Designing a nanobody against DNA damage-inducible protein I

A phenylalanine on a helix is the lone aromatic residue in this site on DNA damage-inducible protein I from Budviciaceae. Around it lie other helical residues, short strands and loops. The structures here are models, and every verdict on binding is a computed prediction, not a measurement.

Target sequence: MRVEITIDKRNQKQLPSDGLAVVENELQERLSKKYPGTGIRVRFSSATSISVTGGSKDQSAAVNKIVEQMFEESEEWMSN

Starting nanobody: QVQLVESGGGLVQPGGSLRLSCAASGSIDDIFAAGWYRQAPGEQRESVASMIGRSFALYADSVKGRFTISRDNAKNTVALQMNSLKPEDTAVYYCHANVFAGGVTEDYWGQGTQVTVSS

This is the structural model for those sequences.
Amino acid sequence: MRVEITIDKRNQKQLPSDGLAVVENELQERLSKKYPGTGIRVRFSSATSISVTGGSKDQSAAVNKIVEQMFEESEEWMSN
Amino acid sequence: QVQLVESGGGLVQPGGSLRLSCAASGSIDDIFAAGWYRQAPGEQRESVASMIGRSFALYADSVKGRFTISRDNAKNTVALQMNSLKPEDTAVYYCHANVFAGGVTEDYWGQGTQVTVSS
């Protein structure tokens, strides 16, 4: 299973220093027990989106909910 | 299966306000991310505002403090409140949504709505 998050490159200043790594590390923590070995990539692109590939429909649904909740809680992990 | 329809565009004077709305139709389990993008003639499409989940929002520097992205509690509608509009905001505005439906996540784009700011 692979998860890719893209963030619009024009939003770089609104992220903390090393913001892509911060997002990647937080997602790795949230997925590590339930979905060990999931490939995670976070990068800048021209649109903000998520892609989940190589998983079942149920796995994709669960991962989407995890990522959504992660960003709902962004004040807990994205601050300095 | 999923269609995005923008509304709320139009002609407005500098300093005016508009509210864009984007309604998603079809069978949808969730909208993971949504945003507004704009394109002026001869230019590349640029990000205006985007939102991941229901509360994490990002804005272009040129609109920060003037525009607000929000989602309806029904979660199938995304809005852009545009205040203190300037001639430089003139463009076609496109809704984007990253939609989870039928076990997959896919990106959808609306057809666009014209916003014209002119004295």

Numbering runs sequentially along each chain, not by an antibody scheme. Every substitution is made in the nanobody, on the running best, and is compared with it.

Problem: What follows from G to R at position 102, in CDR3?

Solution: The substitution is predicted to be tolerated, without gain, so the running best stands. Glycine only grazes the target's K57, and arginine does no more.

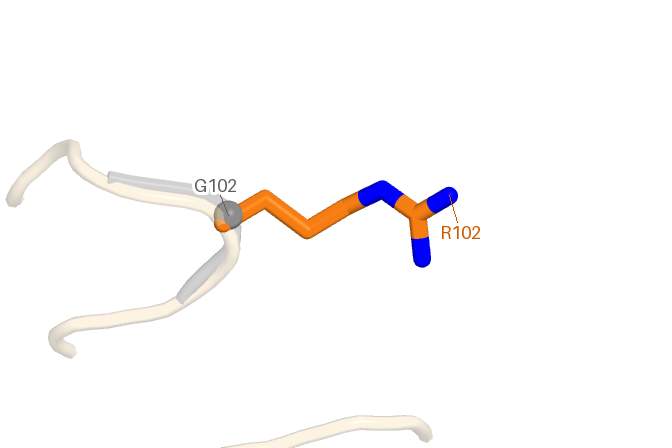
G to R at position 102, with no target residue near enough to draw; close-ups show old side chains in gray, new ones in orange and target residues in blue. Throughout, dashed lines are the polar contacts of just the one model drawn; the discussion ignores those that don't recur across predictions.

Problem: How does S to T at position 55, in CDR2, compare?

Solution: It ranks about the same and is not kept. Serine hydrogen-bonds to the target's E72 through backbone and side chain, whereas threonine merely brushes E72 and F71. Those bonds seem to count for little.

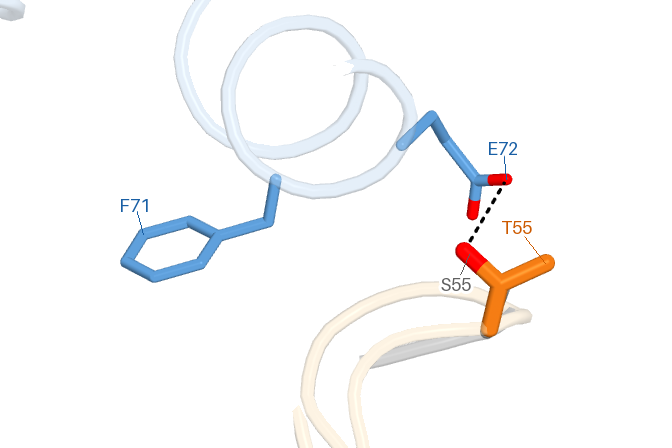
S to T at position 55, with target F71 and E72.

Problem: What does F to W at position 32, in CDR1, do?

Solution: It gives a far better predicted binder, the new running best. Phenylalanine lies against the target's I50, V67 and E68. Tryptophan keeps I50 and shifts to V52, S60 and N64, its larger ring plausibly filling more space between strand and helix. Meanwhile, binder D29 gains a salt bridge to target K57, and binder D30 moves away from the like-charged E68, which may also help.

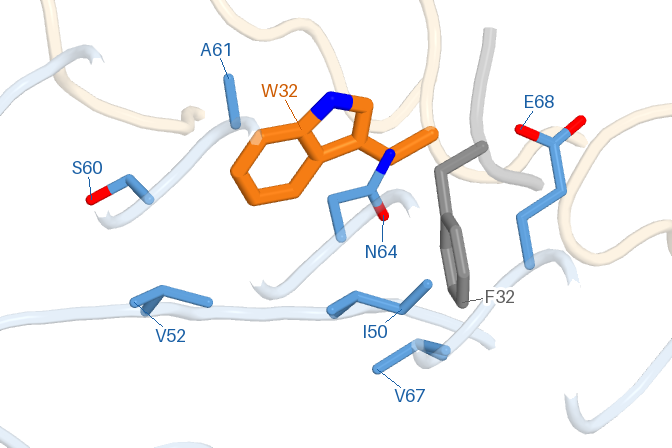
F to W at position 32, with target I50, V52, S60, N64, V67 and E68.

Problem: And F to W at position 56, in CDR2?

Solution: The ranking hardly moves, and phenylalanine stays. Both rings rest on the target's F71 and M78, with tryptophan trading S74 for L15 in an apparently even exchange.

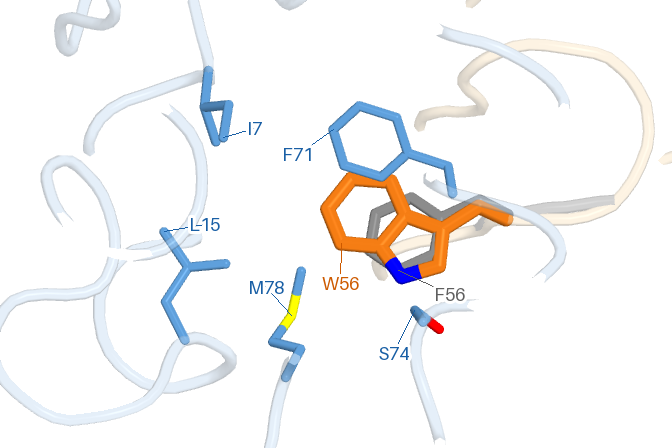
F to W at position 56, with target L15, F71, S74 and M78.

Problem: What comes of L to F at position 58, in CDR2?

Solution: This design is predicted to bind better and is carried forward. Leucine meets the target's N11 and Q14. Phenylalanine keeps both and also reaches I7 and L15, probably burying more hydrophobic surface.

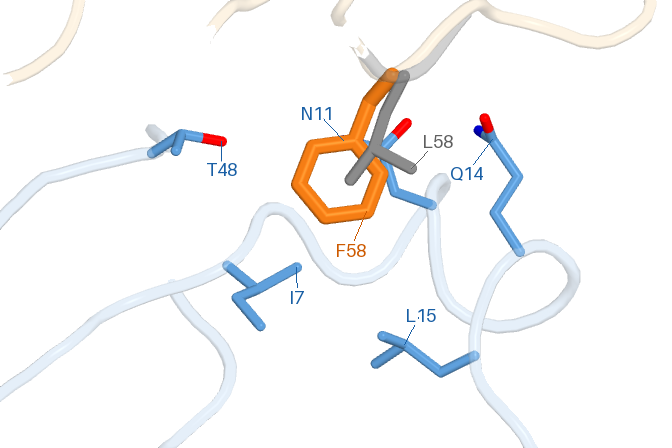
L to F at position 58, with target I7, N11, Q14 and L15.

Problem: How does N to W at position 98, in CDR3, fare?

Solution: It ranks far worse and is dropped. Asparagine sits against the target's S49 and hydrogen-bonds to the backbone of I50. With tryptophan, the model finds no reliable arrangement for the complex. A bulky ring may not fit beside this strand.

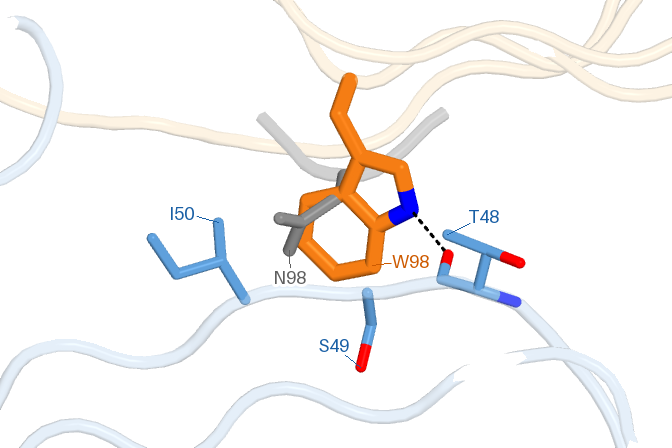
N to W at position 98, with target T48, S49 and I50.

Problem: What about W to Y at position 32?

Solution: The design is far less likely to bind, by the model, so tryptophan remains. Tyrosine keeps the target's I50 and N64 but gives up V52 and S60. Ring size alone is a doubtful explanation, as the hydroxyl may also be poorly placed in these partly nonpolar surroundings.

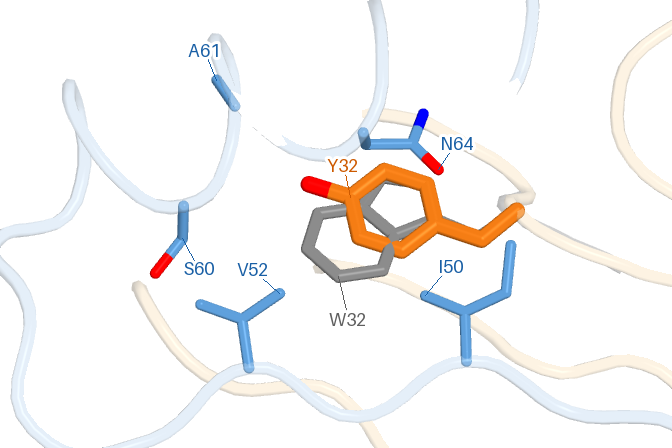
W to Y at position 32, with target I50, V52, S60 and N64.

Problem: What is the effect of D to W at position 29, in CDR1?

Solution: It makes a poorer predicted binder and is set aside. Aspartate forms a salt bridge with the target's K57. Tryptophan leans on that lysine but cannot pair with its charge, which likely accounts for the loss.

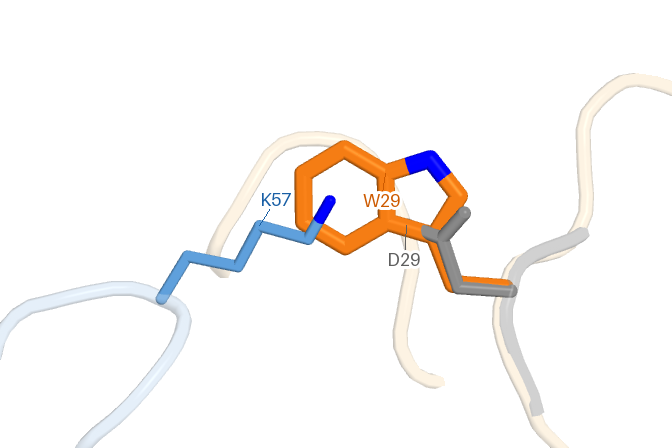
D to W at position 29, with target K57.

Problem: Where does T to N at position 105, in CDR3, lead?

Solution: The substitution is predicted to be advantageous and joins the running best. Threonine hydrogen-bonds to the target's I50 backbone. Asparagine instead lies against I50 and hydrogen-bonds to N64, linking strand and helix.

The gain may owe something to shifts in CDR1. Binder D29 loses its bridge to K57, while D30 gains one to target K65, though it again nears E68. Binder W32 leaves target V52 and S60 and picks up T48.

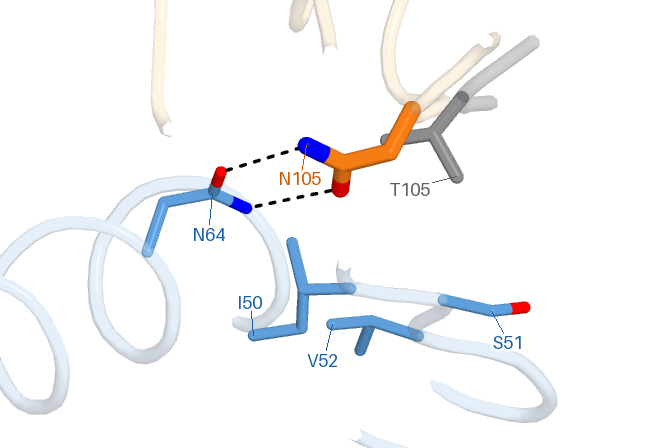
T to N at position 105, with target I50, V52 and N64.

Problem: What happens with F to L at position 56?

Solution: It ranks worse and is not adopted. Leucine still touches the target's F71 and M78 but misses S74, and it lacks a flat face to set against F71. Binder W32 also shifts, and the bridge from binder D30 to target K65 breaks.

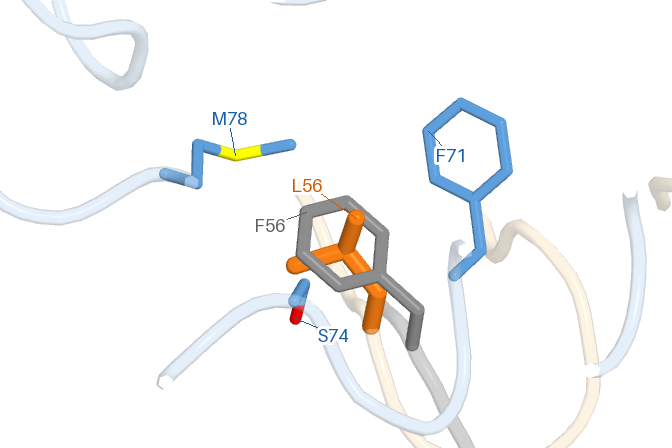
F to L at position 56, with target F71, S74 and M78.

Problem: And F to L at position 100, in CDR3?

Solution: Predicted binding is essentially level, leaving the running best unchanged. Leucine keeps the target's A61 and N64 but loses S60, which instead hydrogen-bonds to the backbone of binder G103. A ring appears optional here.

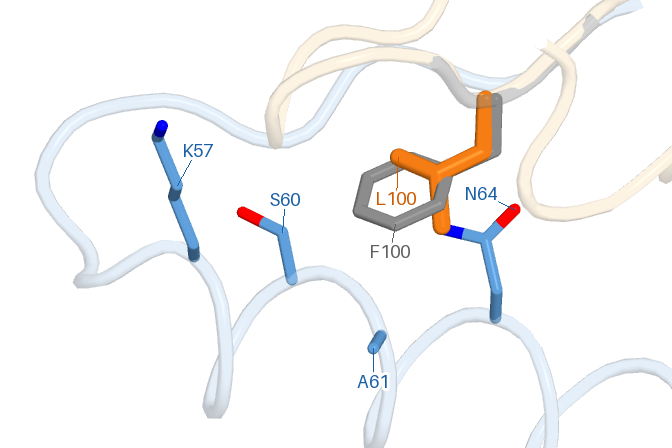
F to L at position 100, with target S60, A61 and N64.

Problem: What does G to K at position 53, in CDR2, bring?

Solution: It is predicted to be very damaging, and glycine stays. Glycine scarcely touches the target's E68, while lysine forms a salt bridge with it. However, binder W32 loses target N64 and E68, and binder D30 loses K65. The long side chain may crowd CDR1 or strain a turn suited to glycine.

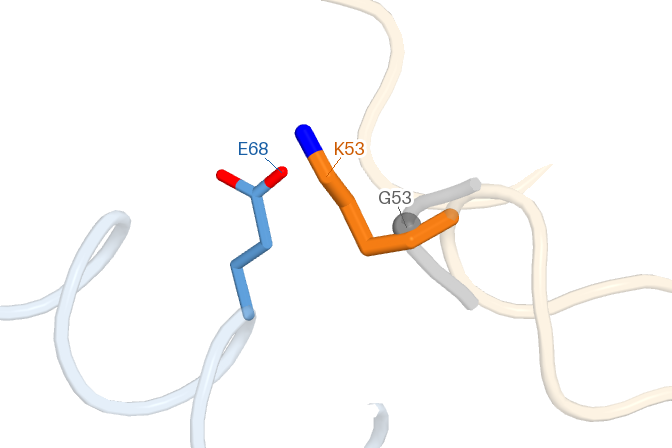
G to K at position 53, with target E68.

Problem: How does W to F at position 32 compare at this stage?

Solution: The two rank about equally, and tryptophan is retained. Phenylalanine keeps the target's S49, I50, V67 and E68, losing T48 and N64. The contrast with round 3 suggests that tryptophan's advantage depends on context: positions 58 and 105 have since changed, and it has already left V52 and S60.

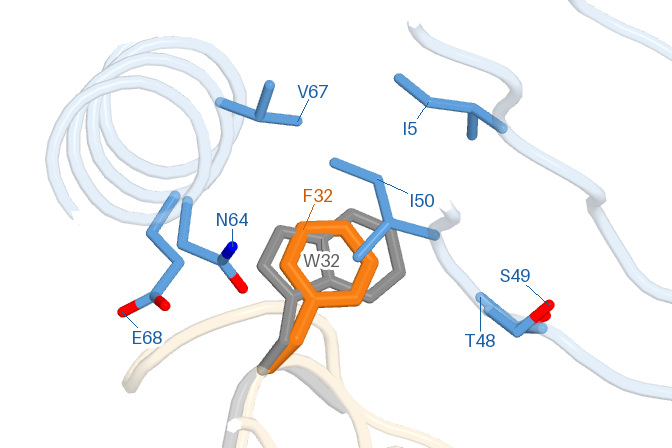
W to F at position 32, with target T48, S49, I50, N64, V67 and E68.

Problem: What follows from I to R at position 31, in CDR1?

Solution: The result is a far poorer predicted binder, which is discarded. Isoleucine only skims the target's E68, and arginine makes no lasting contact. Neighboring binder D30 loses its bridge to K65, so the loop may be disturbed, but direct contacts explain little.

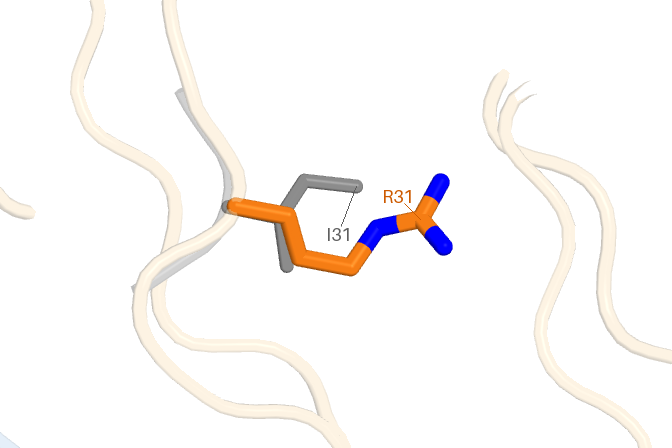
I to R at position 31, with no target residue near enough to draw.

Problem: How does F to Y at position 56 fare?

Solution: It is predicted to be tolerated but does not displace the running best. Tyrosine covers the target's F71, S74 and M78 just as phenylalanine does, apparently with room for its hydroxyl.

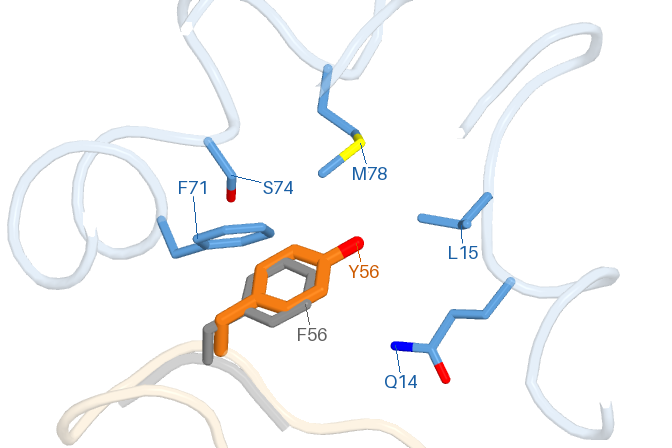
F to Y at position 56, with target F71, S74 and M78.

Problem: What comes of N to M at position 105?

Solution: This design is predicted to bind far worse, so asparagine stays. Methionine touches the target's I50 and N64 but loses the hydrogen bond to N64, and binder F100 also parts from that residue. A short polar side chain seems to suit this spot.

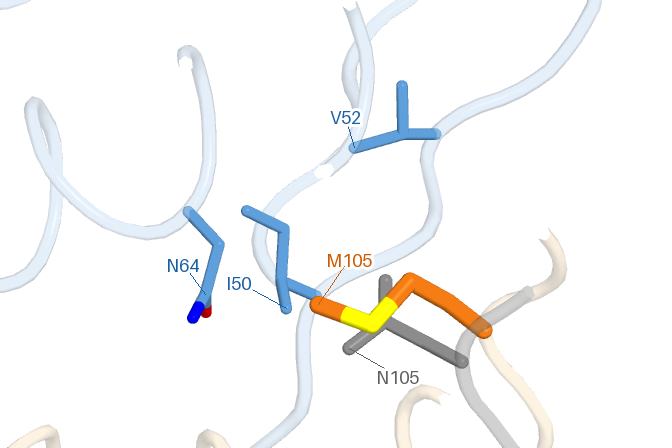
N to M at position 105, with target I50 and N64.

Problem: What does W to N at position 32 do?

Solution: It ranks far worse and is left behind. Asparagine hydrogen-bonds to the target's N64 but abandons T48, S49, I50, V67 and E68. New polar contacts, including a salt bridge from binder R54 to E68, apparently cannot replace the ring's broad packing.

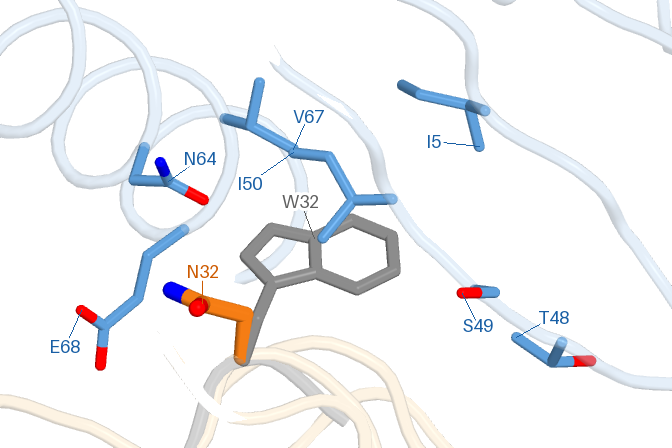
W to N at position 32, with target T48, S49, I50, N64, V67 and E68.

Problem: What about F to M at position 56?

Solution: By the model, the design is much less likely to bind, and phenylalanine remains. Like leucine, methionine keeps the target's F71 and M78, misses S74 and unsettles CDR1. Tryptophan also misses S74 without penalty, so the absent ring is the likelier cause. The contacts do not show why methionine fares worse than leucine.

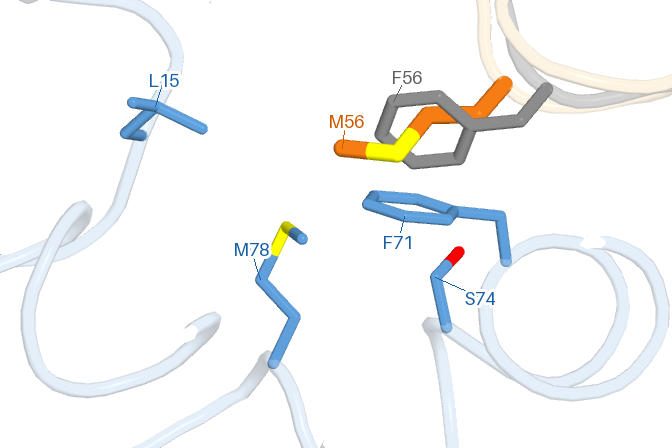
F to M at position 56, with target F71, S74 and M78.

Problem: What is the effect of I to Y at position 31?

Solution: It ranks worse and is not kept. Tyrosine finds no stable partner on the target, while binder D30 loses K65 and binder W32 loses E68. As with arginine, the cost looks indirect, perhaps because isoleucine supports the loop's shape.

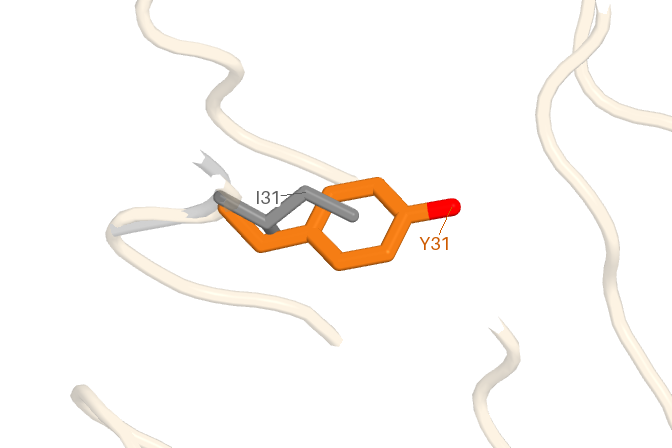
I to Y at position 31, with no target residue near enough to draw.

The overall best comes from round 9. It carries F to W at position 32, L to F at position 58 and T to N at position 105. It ranks far better than the start, and its modeled interface is confident.

Final nanobody: QVQLVESGGGLVQPGGSLRLSCAASGSIDDIWAAGWYRQAPGEQRESVASMIGRSFAFYADSVKGRFTISRDNAKNTVALQMNSLKPEDTAVYYCHANVFAGGVNEDYWGQGTQVTVSS

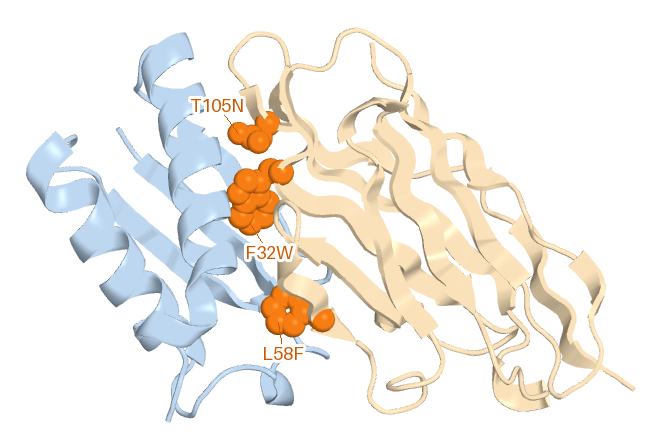
The whole final complex, with the target in pale blue, the binder in pale orange and side chains that differ from the start as orange spheres.

Against this target, the predictions favor well-placed aromatic rings. Binder position 32 wants tryptophan, or phenylalanine in the final context, against target I50, V67 and E68, while tyrosine and asparagine rank poorly. Position 56 wants an aromatic ring beside target F71 and M78, rather than leucine or methionine. At position 58, phenylalanine improves on leucine and reaches target I7 and L15.

The predictions also favor asparagine at binder positions 98 and 105, hydrogen-bonding to the target's I50 backbone and N64 respectively. Positions 55, 100 and 102 tolerate the substitutions tried. They argue against tryptophan at 29 or 98, methionine at 105, and replacing binder I31 or G53 with larger residues, even when a new salt bridge results.